# Nanobody substitutions against a Lactobacillales superoxide dismutase

Target, superoxide dismutase from Lactobacillales: MSFQVYQIDGFDEPWWFEDDWHEHVVAVQTADSLEEAARIFQGESLKLQGLFPKTRSRVEGMRAFWQPGETDWCEPCANDEQVYHSLVLYENQQALSETRVNELTSILDNINHRSSGKNHLKGEG

Starting nanobody, numbered sequentially along the chain: QLQLVESGGGLVQAGGSMRLSCAASRNVVNLPMGWHRQAPGKQRELVAKIYLDYTKYADSVKGRFTISRDNTKNTVYLQMNSLKVEDTAVYYCAAGDMSANEYYWGQGTQVTVSS

In silico complex, binder last:
């Protein structure tokens, strides 16, 4: 089993789960365990939080980051649309099961506890 | 697997109203769902979508169209008001199932707005 932390650039937050999401991947990091993947996800989230003023998560293991007004032409929308830079944590190139989402929540809570709050990433959702 | 069946399309006068329905074959309360449309000679475009209590609309339909759902009937609706000739298209229901890594489309229903 393997885990992936993907960065996906697109016109929607990742929980909308677009049919062609894999075509929008701009970066990937892999891990052999959920705990290792969670650390990667948290580290990349902190980096993106430092680059973008807005962030939101509606599903654990998925987080969108954006600069209001960063738009690009969306051909299927026939309009300029807001660009979202997103992170997702997947298992075997698929979205996490509910069981894995629950495990991830516990792991991320422990990581935040151990870092004495300096690398705290709180749910904003 | 998930089946989506659209209904409610047809012919309507400009300025009129119409409601589309999309019945799902199973529980979809936690799935993102939406409506897309494709006019002749154009690419398919998003119209509206809904996930939990969050909605999004294309700019061209904001204020005129409303997406909603009835979770007890596993059905998503598109209420279309103040219809314009440019709303003429085939309307498709869609649903994403993240945990199954699948995306589903309905067969489409024709909406024709006459002047």
């Amino acid at each position: 089993m393997s885990f992936q932390v993907y960065q996906i650039d697109g016109f929607d937050e990742p929980w909308w789960f677009e049919d062609d999401w894999h075509e929008h991947v701009v970066a990937v990091q892999t891990a052999d365990s959920l705990e290792e993947a969670a650390r990667i996800f948290q580290g990349e989230s902190l980096k993106l939080q430092g680059l973008f003023p807005k962030t939101r998560s509606r599903v654990e293991g998925m987080r969108a980051f954006w600069q209001p007004g960063e738009t690009d032409w969306c051909e299927p929308c026939a309009n300029d649309e807001q660009v979202y830079h997103s992170l997702v944590l997947y298992e075997n190139q698929q979205a996490l099961s509910e069981t894995r989402v629950n495990e991830l929540t516990s792991i991320l809570d422990n990581i935040n506890h151990r870092s004495s709050g300096k690398n705290h990433l709180k749910g904003e959702g | 697997q998930l089946q989506l069946v659209e209904s409610g399309g047809g012919l309507v006068q400009a300025g009129g109203s119409m409601r589309l329905s999309c019945a799902a074959s199973r529980n979809v309360v936690n799935l993102p769902m939406g409506w897309h449309r494709q006019a002749p000679g154009k690419q398919r475009e998003l119209v509206a979508k809904i996930y939990l209590d969050y909605t999004k609309y294309a700019d061209s339909v904001k204020g005129r169209f409303t997406i909603s759902r009835d979770n007890t009937k596993n059905t998503v609706y598109l209420q279309m008001n103040s219809l314009k000739v440019e709303d003429t298209a085939v309307y498709y229901c869609a649903a994403g199932d993240m945990s199954a890594n699948e995306y589903y489309w309905g067969q489409g229903t024709q909406v024709t707005v006459s002047s």

Every verdict on binding came from a prediction, and the structures too were computed rather than measured.

## Glu102→Ile

The starting nanobody served as the first template, the best design so far against which a variant was compared. Isoleucine replaced its CDR3 residue Glu102, which only grazed the target's Phe17. The variant underperformed in silico by a wide margin. It could not be placed reliably on the target, and the glutamate's faint contact did not explain the loss.

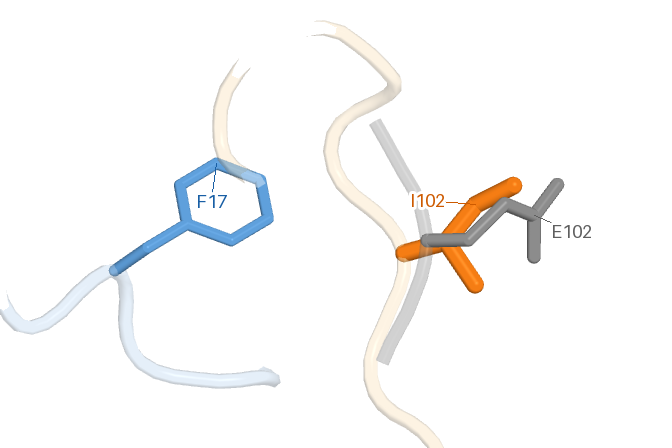
Glu102→Ile laid onto the template's pose near target Phe17, with the old side chain gray, the new one orange and the target's residues blue. Here and below, any dashes link polar atoms that lie close in one sampled model; a bond that most other predictions lack is treated as absent in the text.

## Asp97→Glu

Asp97, another CDR3 residue in marginal contact with target Phe17, became glutamate. The substitution was predicted to weaken binding and gave no dependable pose. Since the charge was unchanged, the extra methylene group may have fitted the loop poorly.

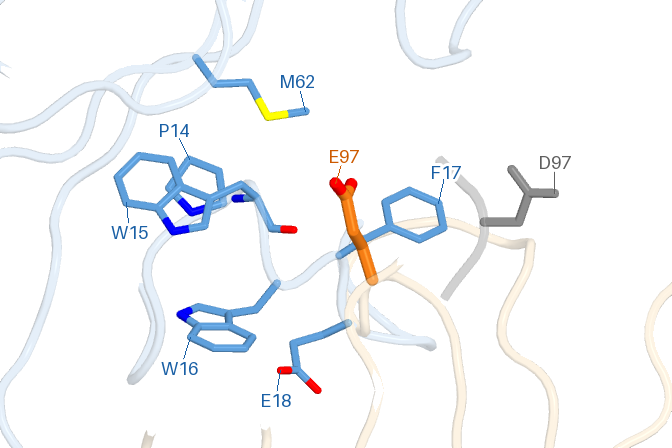
Asp97→Glu overlaid on the template's pose, with target residues Pro14 to Glu18 and Met62.

## Glu102→Trp

Tryptophan was tried in place of Glu102, at the edge of target Phe17. Predicted binding weakened greatly, and the geometry of the complex was uncertain. With both an aliphatic and an aromatic replacement faring badly, the glutamate's charge or polarity probably mattered in a way its direct contacts did not reveal.

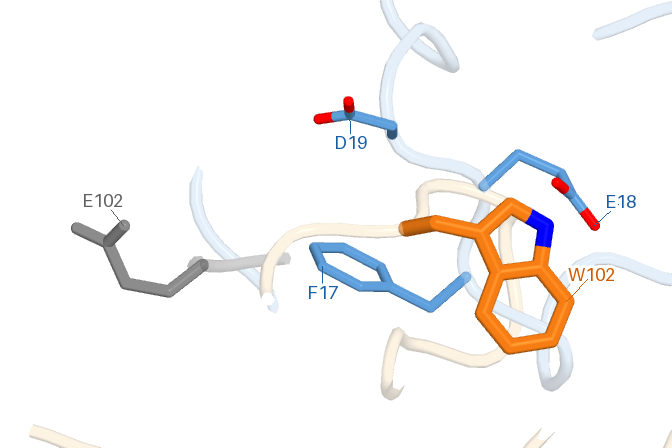
Glu102→Trp laid onto the template's pose beside target Phe17, Glu18 and Asp19.

## Tyr103→Met

Tyr103 in CDR3, which rested against target Asp19, was changed to methionine. The variant performed about as well as the template in silico and was not kept.

Met103 touched both Phe17 and Asp19. The binder's Asn101 left target Gln94 to contact Phe17 and hydrogen-bond to Trp21, while the binder's Lys49 lost its salt bridge to target Glu18. These gains and losses may have cancelled.

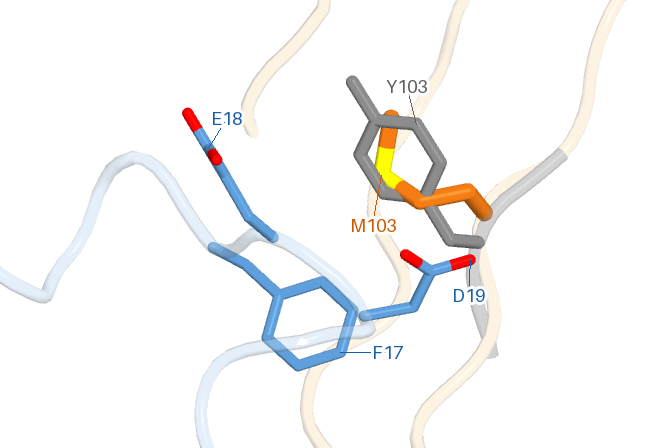
Tyr103→Met with target Phe17, Glu18 and Asp19.

## Met98→Leu

Leucine replaced Met98, a CDR3 residue nestled against the target's Trp15, Phe17 and Met62. Predicted binding was essentially unchanged, so methionine stayed. Leu98 retained Phe17 and Met62 and exchanged Trp15 for Ala95, suggesting that this nonpolar patch could accommodate either of two similarly sized hydrophobic side chains.

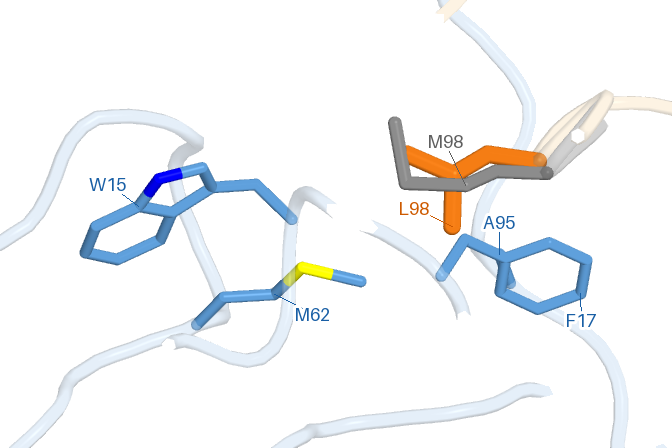
Met98→Leu among target Trp15, Phe17, Met62 and Ala95.

## Ile50→Asn

Ile50 in CDR2, which made only glancing contact with target Trp16, became asparagine. This variant underperformed in silico, with no trustworthy pose. So small a contact offered little explanation, although the isoleucine may have helped support CDR2 through packing within the nanobody.

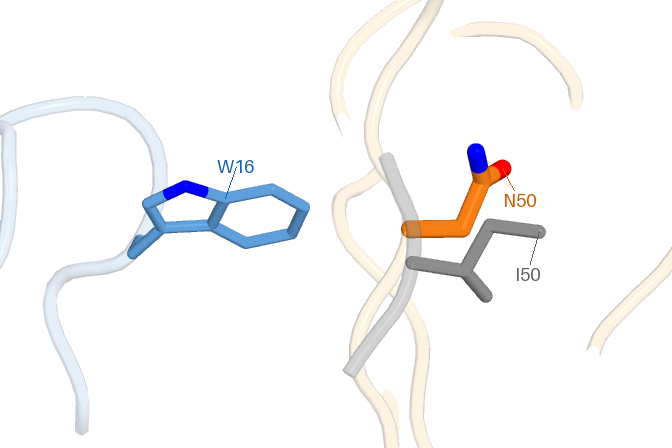
Ile50→Asn near target Trp16.

## Asn101→Leu

In CDR3, Asn101 lay against target Gln94 and was exchanged for leucine. Weaker binding was predicted, and no new contacts could be assigned with confidence. The two side chains are similar in size, so loss of the polar amide was a plausible cause.

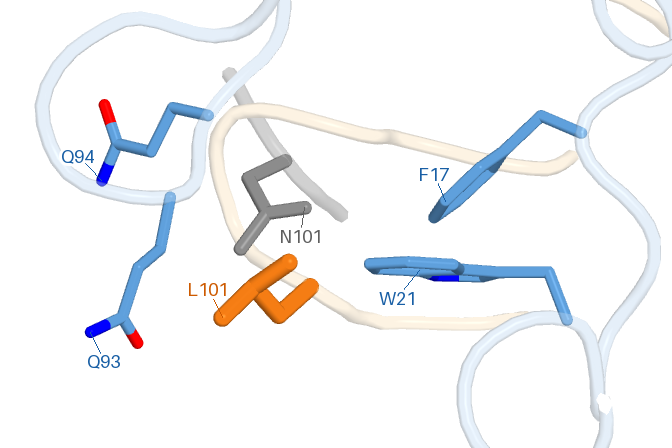
Asn101→Leu with target Phe17, Trp21, Gln93 and Gln94.

## Lys49→Leu

Leucine took the place of Lys49, a CDR2 residue that formed salt bridges with target Asp12 and Glu18 and leaned on Trp16. The variant underperformed the template in silico and lacked a reliable pose. Leucine offered hydrocarbon surface but no charge, which presumably left the two carboxylates without their partner.

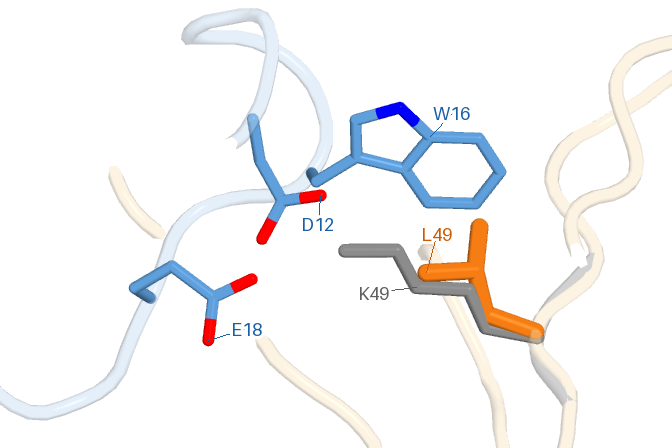
Lys49→Leu superimposed on the template's pose, with target Asp12, Trp16 and Glu18.

## Lys56→Ile

The other CDR2 lysine, Lys56, paired with target Asp12 and Glu13 and also lay against Trp16. Its substitution by isoleucine was predicted to weaken binding severely. No convincing complex emerged, but removal of a positive charge from this acidic loop's surroundings was the likely reason.

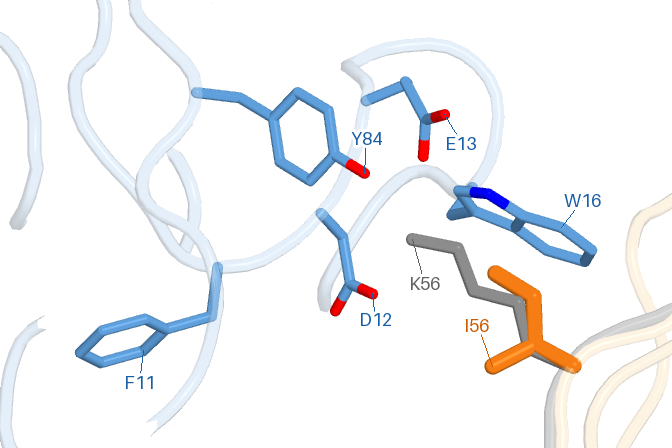
Lys56→Ile laid onto the template's pose, with target Phe11, Asp12, Glu13, Trp16 and Tyr84.

## Tyr103→Ile

Isoleucine was substituted for Tyr103, the neighbour of target Asp19. In silico, the variant underperformed heavily, and its position on the target was unresolved. Because methionine had been tolerated, loss of the aromatic ring alone could not account for this. Isoleucine's branching next to the backbone may have suited the site poorly.

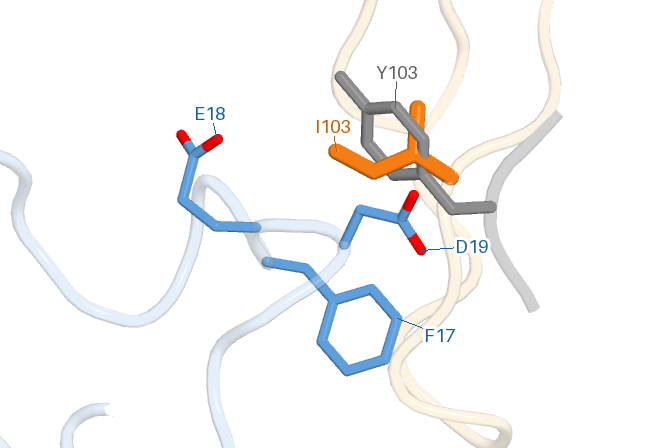
Tyr103→Ile overlaid on the template's pose near target Phe17, Glu18 and Asp19.

## Lys56→Asp

Aspartate replaced Lys56, reversing the charge that faced target Asp12 and Glu13 and shortening the chain beside Trp16. Binding was predicted to be far weaker, and no pose could be trusted. Repulsion may have contributed, though the isoleucine variant suggested that losing the lysine was already costly.

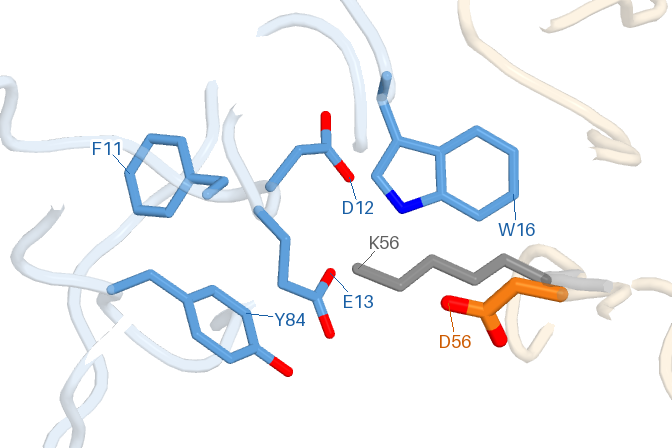
Lys56→Asp laid onto the template's pose, with target Phe11, Asp12, Glu13, Trp16 and Tyr84.

## Tyr54→Leu

Tyr54 in CDR2, which packed against target Trp16 and Arg58, became leucine. The variant outperformed the starting design in silico by a wide margin and became the template.

Leu54 kept both packing partners. The binder's adjacent Asp53 gained a salt bridge to Arg58, and its Asn101 gained a hydrogen bond to the backbone of target Ala95, while its Met98 lost contact with target Trp15. The smaller side chain may have preserved the nonpolar packing while making room for the neighbouring charges to meet.

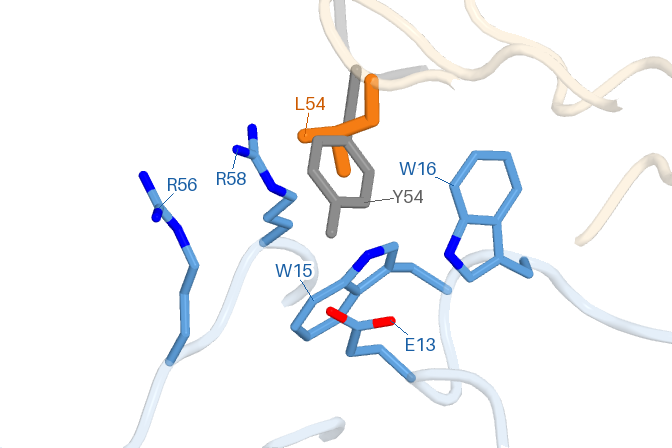
Tyr54→Leu with target Glu13, Trp15, Trp16, Arg56 and Arg58.

## Tyr103→His

In the Leu54 template, Tyr103 touched target Glu18 and Asp19. Changing it to histidine was predicted to strengthen binding, and the substitution was carried forward.

His103 lay against Phe17, Glu18 and Asp19 and hydrogen-bonded to the backbone of Phe17 and Asp19. Its compact ring, able to donate and accept hydrogen bonds, probably engaged the target's main chain in a way that tyrosine and methionine had not, while avoiding isoleucine's branching.

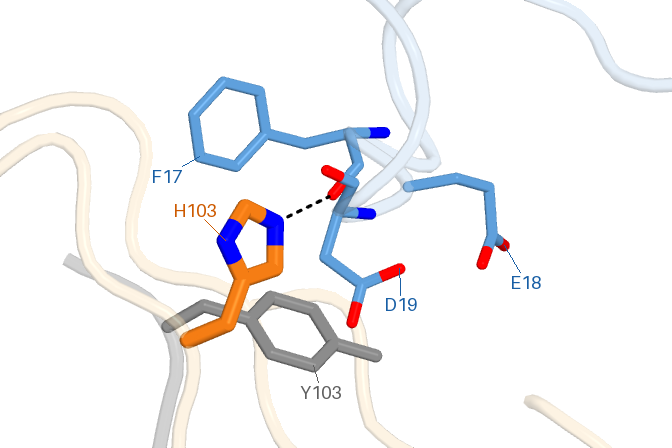
Tyr103→His beside target Phe17, Glu18 and Asp19.

## Ser99→Phe

Phenylalanine replaced Ser99, a CDR3 residue that just brushed target Leu96 and Glu98. This variant outperformed the template in silico and succeeded it, adding Phe99 to Leu54 and His103.

The new ring packed against Glu98 and Val101 in a target helix, and the binder's Met98 regained its contact with target Trp15. The benefit likely came from covering surface that serine was too small to reach.

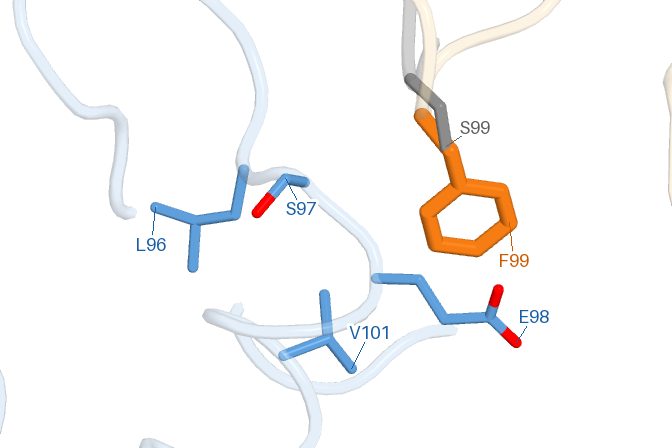
Ser99→Phe with target Leu96, Ser97, Glu98 and Val101.

## Lys49→Ser

Lys49, still bridging target Asp12 and Glu18 alongside Trp16, was shortened to serine. Predicted binding weakened sharply, leaving no credible pose. Like leucine, serine could form no salt bridge, and it also offered little surface for packing. That might explain the larger penalty, but the two substitutions were made on different templates.

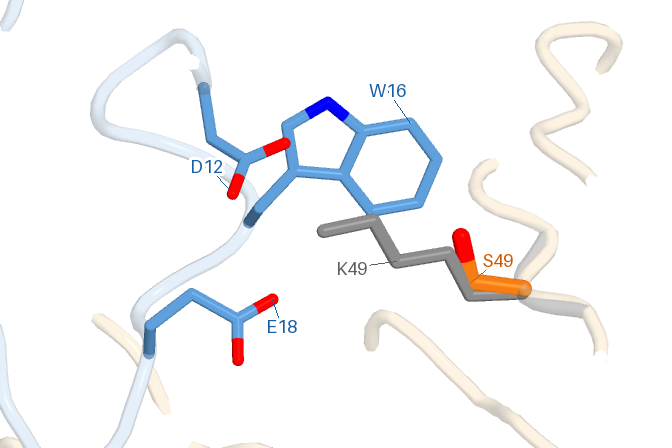
Lys49→Ser superimposed on the template's pose, with target Asp12, Trp16 and Glu18.

## Pro32→Leu

Pro32 in CDR1 sat against target Trp16 and was changed to leucine. The variant greatly underperformed in silico, and its contacts could not be determined. Proline both restrains the backbone and packs well on aromatic rings, so leucine may have loosened the loop, crowded the tryptophan, or both.

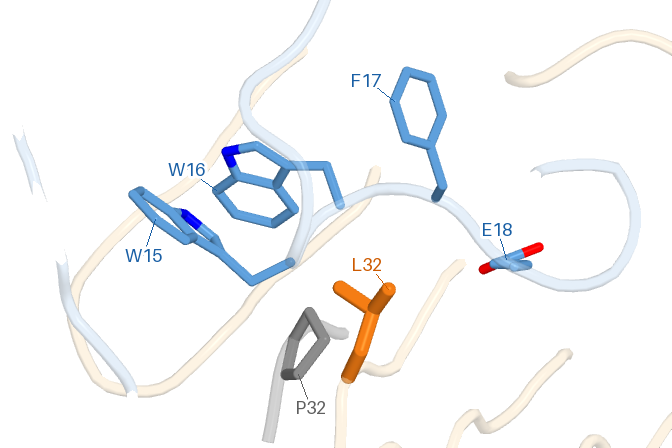
Pro32→Leu with target Trp15, Trp16, Phe17 and Glu18.

## His103→Tyr

His103 was returned to tyrosine. In the current template, the histidine touched target Phe17 and Asp19 and hydrogen-bonded to the Phe17 backbone. The reversal was predicted to weaken binding, so histidine remained.

Tyr103 contacted only Asp19, and the binder's Phe99 lost touch with target Val101. The preference for histidine had now held with either serine or phenylalanine at position 99, consistent with a role for its backbone hydrogen bond.

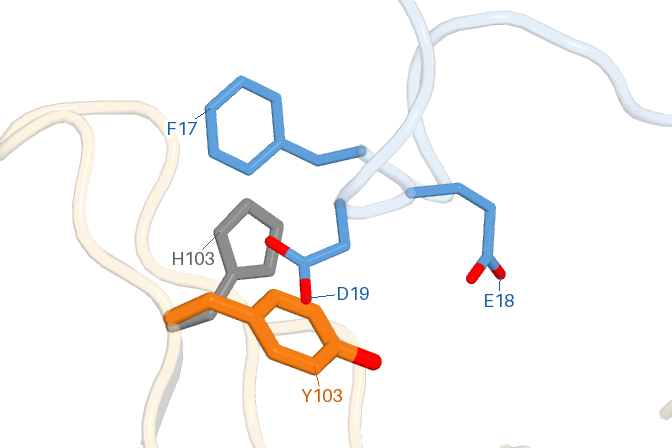
His103→Tyr near target Phe17, Glu18 and Asp19.

## Gly96→Ser

Serine replaced Gly96 in CDR3, which scarcely reached target Phe17. The variant was level with the template in silico and was not adopted. Ser96 packed against Phe17 and hydrogen-bonded to its backbone, so the contacts alone did not explain the lack of gain. The cost of stripping water from the hydroxyl, or of restricting the loop, may have offset the new bond.

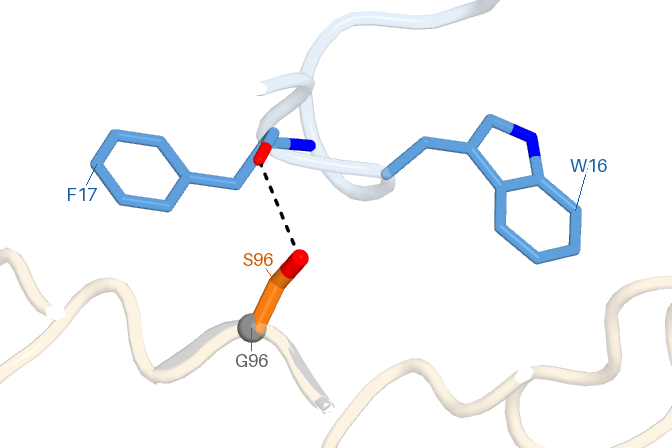
Gly96→Ser beside target Trp16 and Phe17.

## The design with Tyr54→Leu, Ser99→Phe and Tyr103→His

The best design carried these three substitutions. It far outperformed the starting nanobody in silico, and its interface was predicted with confidence.

Final sequence: QLQLVESGGGLVQAGGSMRLSCAASRNVVNLPMGWHRQAPGKQRELVAKIYLDLTKYADSVKGRFTISRDNTKNTVYLQMNSLKVEDTAVYYCAAGDMFANEHYWGQGTQVTVSS

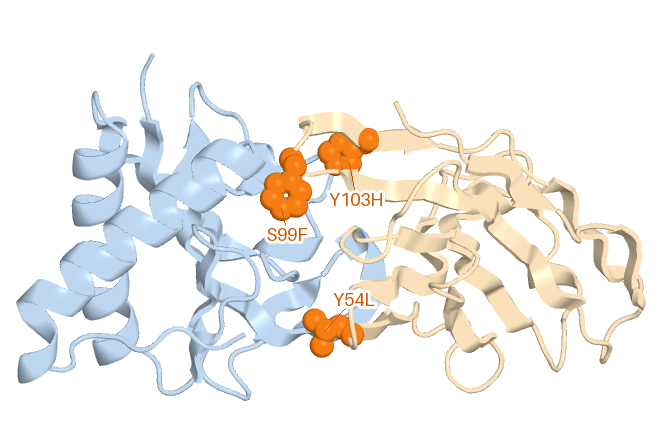
The whole final complex, with the target pale blue, the binder pale orange and the side chains that differ from the start as orange spheres.

## What the predictions favored

The modelled interface centred on the target's Trp15, Trp16 and Phe17 and the acidic residues flanking them. The binder's Pro32, Lys49, Tyr51, Leu54 and Lys56 gathered around Trp16. The predictions favored lysine at both 49 and 56, where one side chain could lie against the tryptophan and pair with nearby carboxylates. They preferred proline to leucine at 32, and leucine to tyrosine at 54, where the neighbouring Asp53 then paired with target Arg58.

In CDR3, the predictions accepted methionine or leucine at 98 against target Phe17 and Met62. They favored phenylalanine at 99 to reach target Glu98 and Val101, and compact polar residues for the target's backbone: Asn101 for Ala95 and His103 for Phe17.

The changes to avoid, by the same predictions, were removing or reversing either lysine's charge, placing leucine at 32 or 101, and placing isoleucine at 103. The binder's Ile50, Asp97 and Glu102 were also best left alone: although they hardly touched the target, every substitution tried there was predicted to weaken binding.